# A nanobody against an EfeO-type cupredoxin-like protein

The target was a bacterial EfeO-type cupredoxin-like domain-containing protein. Its site consisted mainly of loops and neighbouring strands.

Target sequence: MFNAIFVGMILSVAHAAPGPTTTETRHRVDLFATERGFEPDRIDVRRGEPIRLVVTRTTDKTCATAIVIKDLGIKRALPLNRPVVIDFTPTKTGELTYSCGMKMIGGVLLVQ

Starting nanobody: QVQLQESGGGLVQAGGSLRLSCTTSGFTFSKYTGSWFRQAPGEEREFVGAISSDGDETYYADSVKGRFTISRDNAKNTFYLQMNSLKTEDTAVYYCAAKQYSEDTGKKYEYWGQGTQVTVSS

In silico complex, binder last:
Amino acid sequence: MFNAIFVGMILSVAHAAPGPTTTETRHRVDLFATERGFEPDRIDVRRGEPIRLVVTRTTDKTCATAIVIKDLGIKRALPLNRPVVIDFTPTKTGELTYSCGMKMIGGVLLVQ
Amino acid sequence: QVQLQESGGGLVQAGGSLRLSCTTSGFTFSKYTGSWFRQAPGEEREFVGAISSDGDETYYADSVKGRFTISRDNAKNTFYLQMNSLKTEDTAVYYCAAKQYSEDTGKKYEYWGQGTQVTVSS
């Protein structure tokens, strides 16, 4: 009584591993809505630069319960102490404004 | 010449009510957000509430929500802060401000009053 172990050779076709995931590196910009307004109220970026804007309202004592970026068609609620992520790539040089929903406070994203 | 003047401040007992007025002149107030701020001794100035230029939206700090109401009368170039159920913690100098941020130009316009004292006694 002989145990014959057949080792089946599975001829694997060379399976290309999934190609490397291209990770777009975004320039992270932190923005805070505080009692004094948006901080910073001036941000410098470059045209074509992928941006990750991370907006956090840190106080219940501000009109900035939302952020508006009119030229991008963006309006996002800003819940207290919860970061809100806005990803974009600026396509034109110049000034791109951000403001609260009440148009009381704001800042400028300067695209160079 | 731009002016904002608060009135209606004074001494009131806790649980009482007080109405502040802010009278504006020298600019087109109907294009501005009206806002109230307050500053207690030794503290930074803090936002109390705001009313949109057309009066359709109001915002309040959590500490005053449900007790304070902002209204405006653009025909009189005036806006108001109705303060109900006042607490000793509401004791401060109250300032009115008119603010406008232009989304098209990034220009900021803000005008401030001189302040009026509100004192809430227990």
């Amino acid at each position: 009584m002989f145990n014959a172990i057949f080792v089946g050779m599975i001829l694997s076709v060379a399976h290309a591993a999934p190609g490397p995931t291209t990770t777009e590196t975004r320039h992270r910009v932190d923005l805070f809505a505080t009692e004094r307004g948006f901080e910073p109220d001036r941000i410098d970026v470059r045209r074509g630069e992928p941006i990750r804007l991370v907006v956090t309202r840190t106080t219940d004592k501000t009109c900035a319960t939302a952020i508006v970026i009119k030229d991008l068609g963006i309006k996002r609620a800003l819940p207290l102490n919860r970061p809100v992520v806005i990803d974009f790539t600026p396509t034109k040089t110049g000034e791109l404004t951000y403001s609260c929903g009440m148009k009381m406070i704001g800042g400028v994203l300067l695209v160079q | 010449q731009v002016q904002l003047q608060e009135s209606g401040g004074g001494l009131v007992q806790a649980g009482g009510s007080l109405r502040l007025s802010c009278t504006t002149s020298g600019f087109t107030f109907s294009k501005y957000t009206g806002s109230w701020f307050r500053q207690a001794p030794g503290e930074e100035r803090e936002f109390v509430g705001a009313i949109s230029s057309d009066g359709d939206e109001t915002y309040y700090a959590d500490s005053v929500k449900g007790r304070f109401t902002i209204s405006r009368d653009n025909a009189k170039n005036t806006f108001y802060l109705q303060m109900n159920s006042l607490k000793t913690e509401d004791t401060a100098v109250y300032y009115c401000a008119a603010k406008q941020y232009s989304e098209d130009t990034g220009k900021k316009y803000e005008y401030w009053g001189q302040g009026t004292q509100v004192t809430v006694s227990s």

Nothing was tested at the bench: all structures and effects on binding were computed predictions. Numbering is sequential along each chain, not by an antibody scheme.

In the starting model, target M104 lay among binder T33, S35, F37, F47, A50 and K99. Binder CDR3 ran along target T97, S99 and K103–G107, while the framework and CDR2 met the target's K61–T65 loop. Each variant carried several swaps in the nanobody and was compared with the current lead, initially the starting design.

## Around the target's methionines

T33Y/Y59T/G106W was predicted to bind more weakly and was dropped. Binder T33 had hydrogen-bonded to the backbone of target M102 and touched M104, while binder Y59 had rested on target T65 and M102. Binder G106 had only grazed the site. The variant could not be placed reliably, so crowding by the new rings and lost packing at 59 remained guesses.

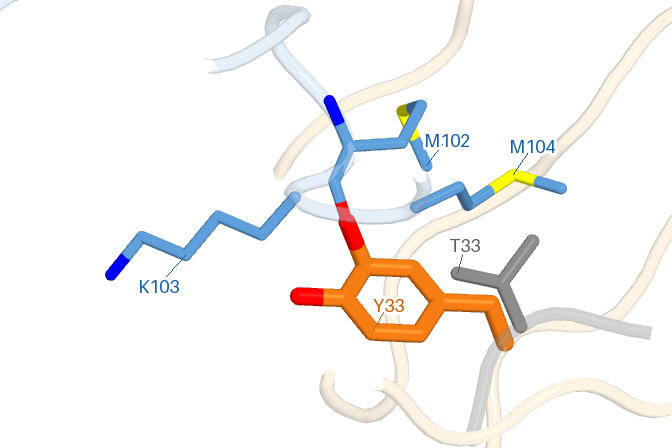
T33Y near target M102, K103 and M104, with the old side chain gray, the new one orange and target residues blue. These views use one predicted model apiece and draw its polar contacts as dashes; some don't hold up in repeat predictions, and the text doesn't count them.

## CDR3 along the target's strands

I51V/Y101N was predicted to be very harmful. Binder Y101 had covered target T97, S99, K103 and I105–G107, hydrogen-bonding to the backbones of K103 and G107, whereas binder I51 hardly reached the target. No dependable complex emerged, but losing the broad ring seemed the likelier cause.

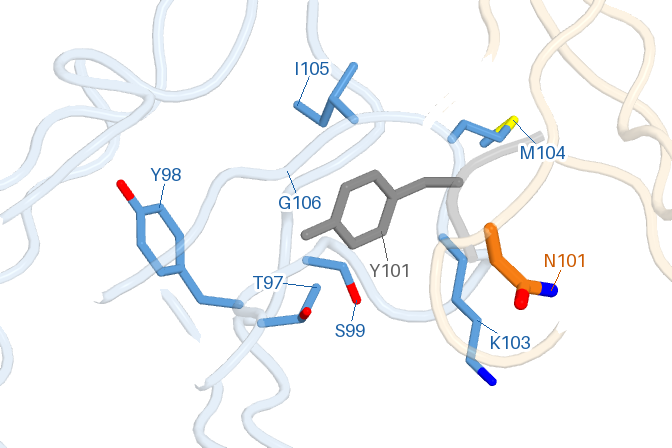
Y101N beside target T97–S99 and K103–G106.

Y101F/E103H was predicted to be harmless but offered no gain, so the start remained the current lead. Binder F101 kept most of the packing and the backbone bond to target K103, losing the bond to G107. Binder H103 hydrogen-bonded to target T97 and S99 but no longer touched K70. The tyrosine hydroxyl therefore looked dispensable.

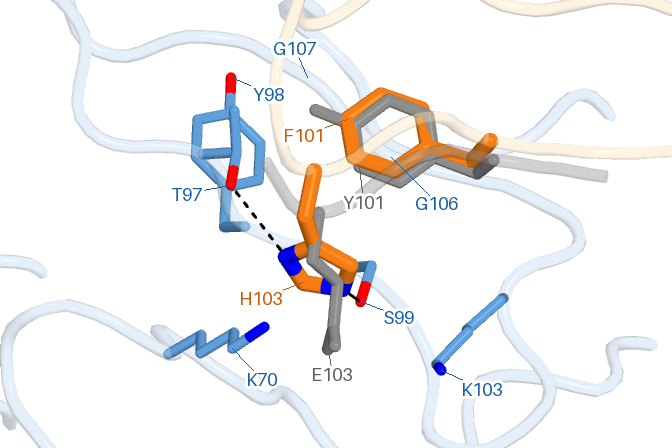
Y101F/E103H with target K70, T97, S99, K103 and G107.

K99Q/Y101T was predicted to bind far more weakly. It shortened a binder side chain that had lain against target M104 and replaced the ring at 101 with a small, branched residue. Both swaps could have reduced packing, though the new arrangement was uncertain.

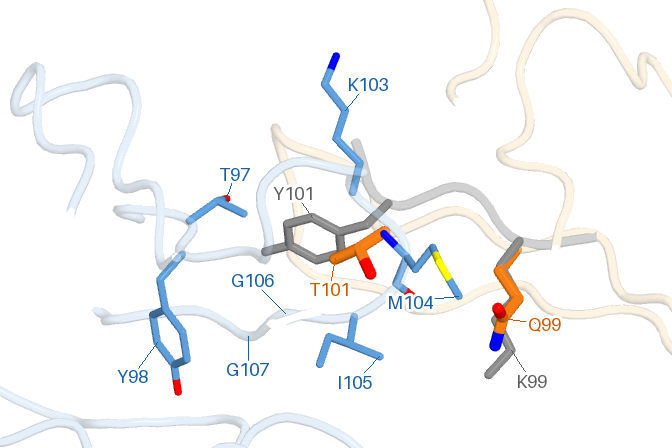
K99Q/Y101T with target T97, Y98 and K103–G107.

S35L/Y101W was also predicted to be strongly harmful. Both swaps added bulk, one in CDR1 where serine had touched target M104, the other where tyrosine had lain close to the target backbone. Crowding was plausible, but there was no trustworthy pose to check it against.

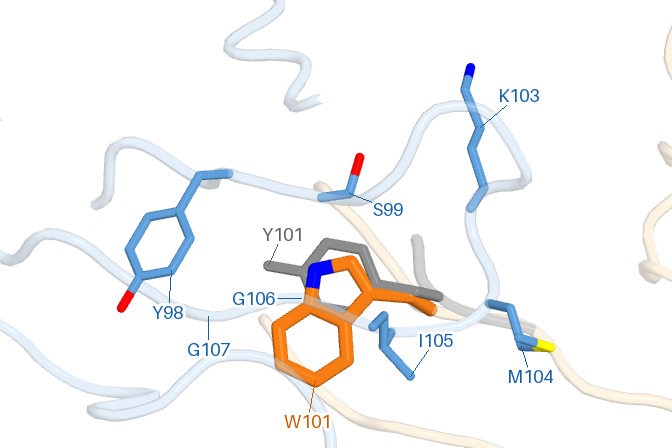
Y101W beside target Y98, S99 and K103–G107.

S52G/K99M/Y101F was predicted to bind more tightly and became the current lead. Binder F101 preserved the ring's packing and backbone pairing without the bond to target G107. Binder M99 lay against target M104 as lysine had, and position 52 in CDR2 still only brushed target M102. These similar contacts did not explain the gain.

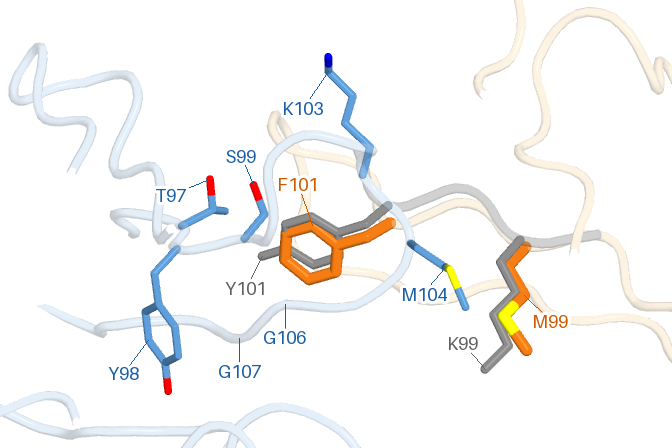
K99M/Y101F with target T97, S99, K103, M104 and G107.

M99K/Q100R was predicted to be very helpful and was carried forward. The restored binder K99 still packed against target M104, presumably through its hydrocarbon stem, and binder R100 only skimmed target K103 and M104. New hydrogen bonds appeared farther away, from binder Y59 and the D62 backbone to target D60. The nanobody may have settled differently, but neither swap could be credited alone.

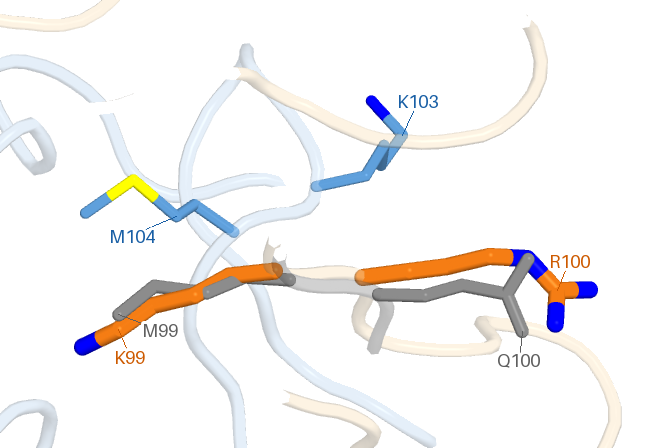
M99K/Q100R next to target K103 and M104.

## The M104 pocket and the neighbouring loop

Y59W/F101Q was predicted to bind much more weakly. Binder Y59 had contacted target D60, T62 and T65, and binder F101 had covered the strand surface. A flexible, polar glutamine probably replaced that ring poorly, although the variant's position was too uncertain to show what either swap did.

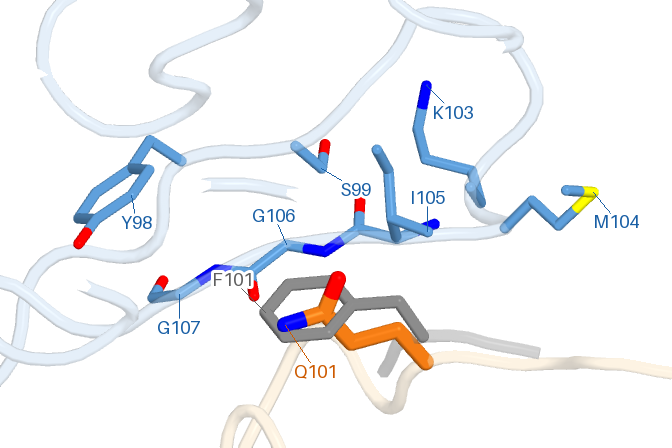
F101Q, with the variant laid onto the earlier design's pose, near target Y98, S99 and K103–G107.

S35D/T105K was predicted to be very harmful. Before and after, binder position 35 barely reached target M104, and 105 barely reached target E95. However, binder T33 lost its bond to target M102, and binder F47 came away from target T62 and M104. A carboxylate near the nonpolar methionine may have unsettled the pocket.

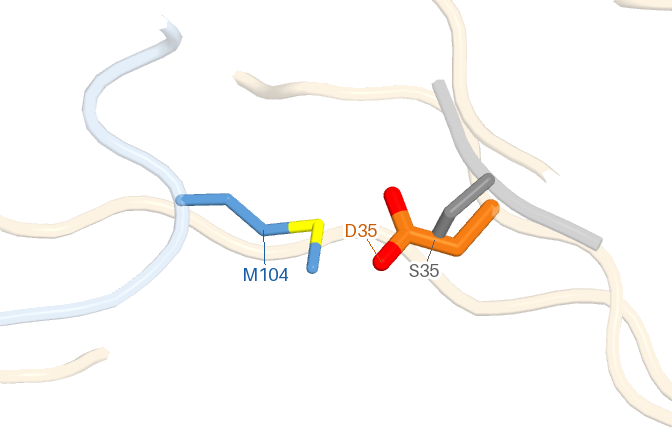
S35D beside target M104.

Much weaker binding was also predicted for K99L/T105G. Binder L99 still touched target M104, and binder G105 stayed peripheral. Elsewhere, binder Y59 lost its hold on target D60 and T62, suggesting a shifted fit. New contacts, including a salt bridge from binder E103 to target K70, evidently did not compensate.

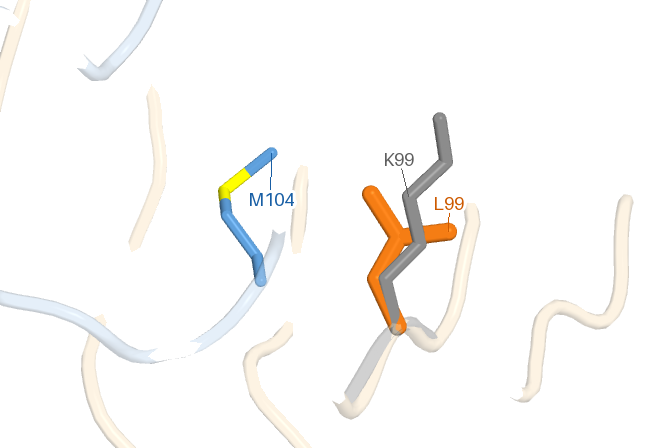
K99L beside target M104.

T33A/Y59R was predicted to be helpful and became the current lead. Binder A33 gave up the bond to target M102 but stayed against M104. Binder R59 left target D60 and T62, lying along C63, T65 and M102 and hydrogen-bonding to T65. Arginine's long stem and polar tip may suit this mixed surface, though its effect was not isolated. Binder A50 also gained contact with target M104 as binder F47 lost it.

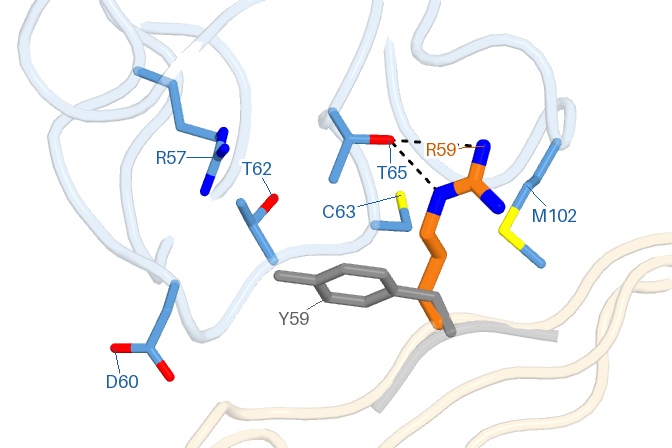
Y59R with target D60, T62, C63, T65 and M102.

## The charged rim and the CDR2 and CDR3 contacts

F101H/D104Y was predicted to bind far more weakly. Binder H101 kept the backbone pairing and added a bond to target G107 but lost contact with S99. Binder D104's salt bridge to target K70 gave way to a tyrosine that scarcely touched target E95. Either the more polar ring or the lost charge could have mattered, even though binder E103 formed new salt bridges.

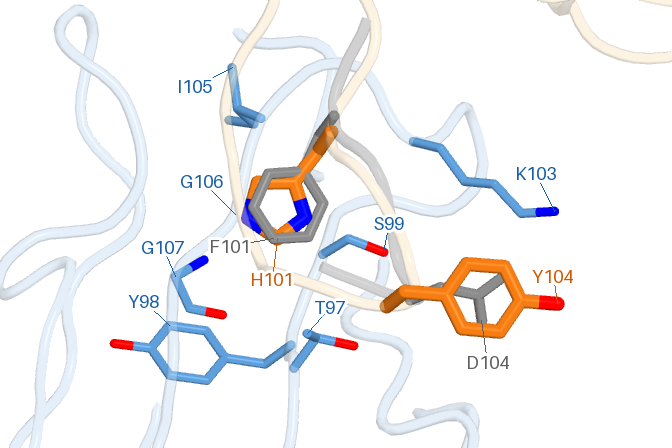
F101H/D104Y with target T97, S99, K103 and I105–G107.

R59W/G106L was predicted to be strongly harmful. Binder W59 touched target C63 and bonded to the T62 backbone, but lacked arginine's contacts with T65 and M102. Binder L106 gained packing against target V108. The added bulk may have displaced the framework, since binder E46 lost its salt bridge to target K61 and binder D62 left target D60.

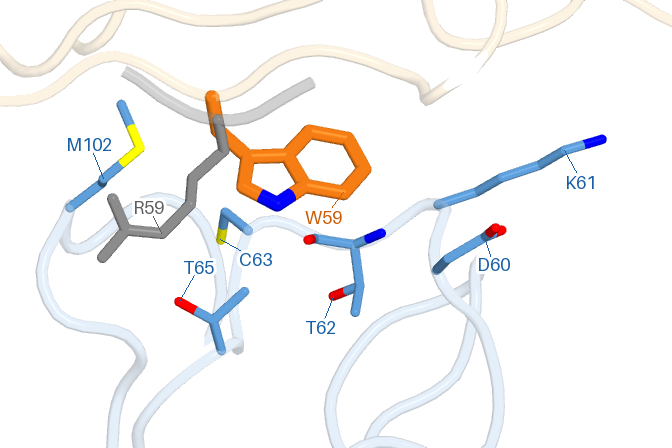
R59W with target D60–C63, T65 and M102.

For K99F/F101H, predicted binding was much weaker. Binder F99 maintained contact with target M104, but binder H101 again missed target S99. Binder E103 also lost its bond to that serine, and binder D104 its salt bridge to target K70, suggesting that CDR3 sat less well.

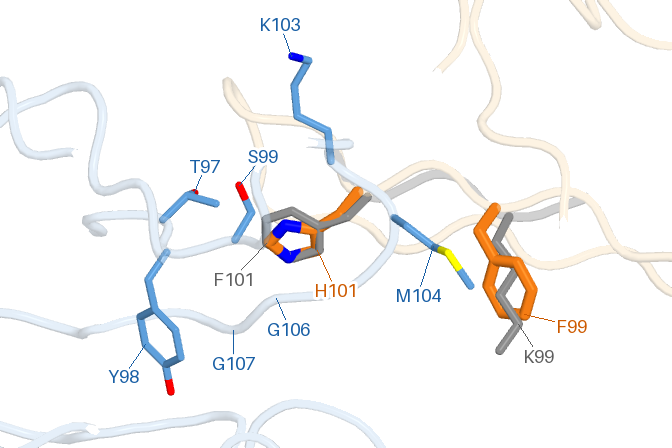
K99F/F101H with target T97, S99, K103, M104 and G107.

R59K/R100P/F101Y was predicted to be very harmful, and no reliable binding geometry was found. Tyrosine had been compatible with binder position 101 earlier, which pointed toward the other swaps. Proline may have distorted the backbone beside the pairing with target K103, and lysine may have matched arginine's contacts imperfectly.

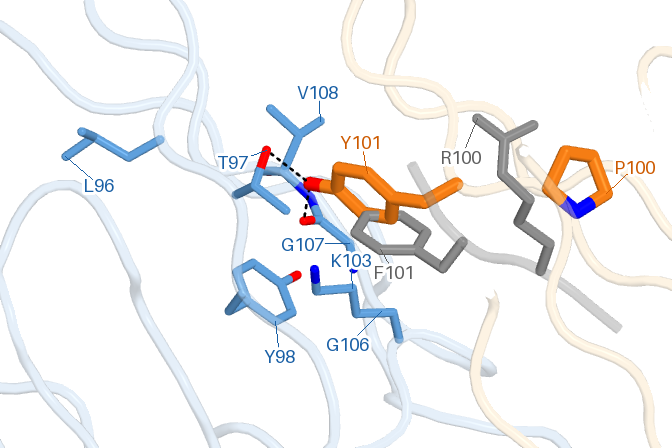
R100P/F101Y with target L96–Y98, K103 and G106–V108.

A50L/R59K/R100G was predicted to bind much more weakly. Local contacts explained little: binder L50 added target C63, binder K59 kept the bond to target T65, and position 100 remained marginal. Binder D62 did lose target D60, and binder E103 lost target K70. Bulk in the pocket or a looser CDR3 might have altered the fit.

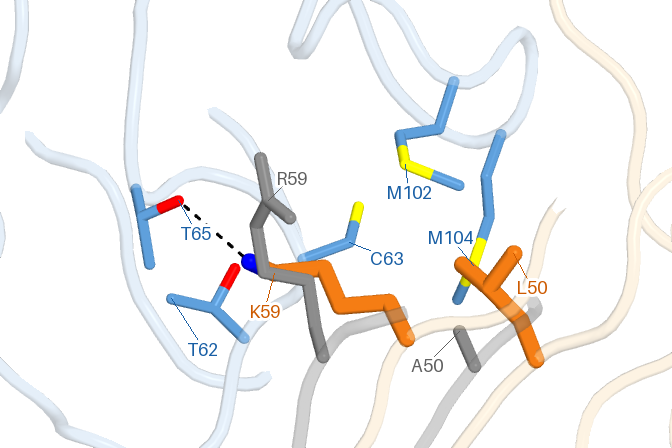
A50L/R59K with target T62, C63, T65, M102 and M104.

## The whole interface

The best design carried T33A/S52G/Y59R/Q100R/Y101F. It was predicted to bind far more tightly than the start, with a confidently modelled interface.

Final sequence: QVQLQESGGGLVQAGGSLRLSCTTSGFTFSKYAGSWFRQAPGEEREFVGAIGSDGDETRYADSVKGRFTISRDNAKNTFYLQMNSLKTEDTAVYYCAAKRFSEDTGKKYEYWGQGTQVTVSS

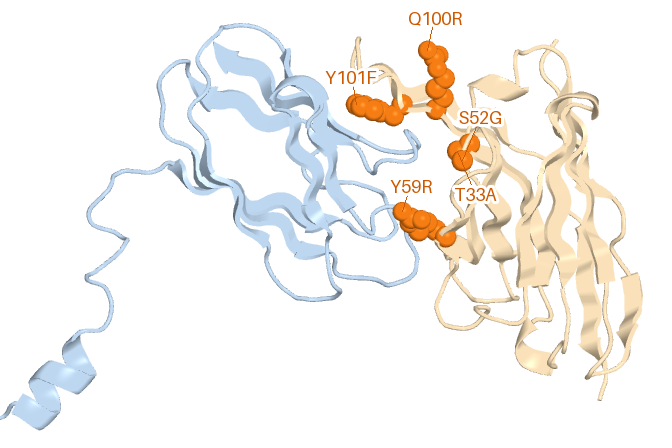
The final complex, with the target pale blue, the binder pale orange and side chains that differ from the start as orange spheres.

Because swaps always came in groups, preferences at single positions are inferences. The predictions favored phenylalanine at binder 101, covering target T97, S99 and I105–G107 while pairing with the K103 backbone. Around target M104, they favored small side chains at binder 33 and 50 and a long, unbranched one at 99, ideally lysine alongside R100. Binder R59, together with A33, suited the surface formed by target C63, T65 and M102. At the rim, binder E46, D104 and K108 supplied opposite charges for target K61, K70 and D41, respectively, while binder E103 hydrogen-bonded to the strand.

The predictions disfavored variants with small or polar replacements or tryptophan at binder 101, bulk or negative charge around the methionine pocket, tryptophan at 59, large residues at 106, and proline or glycine at 100.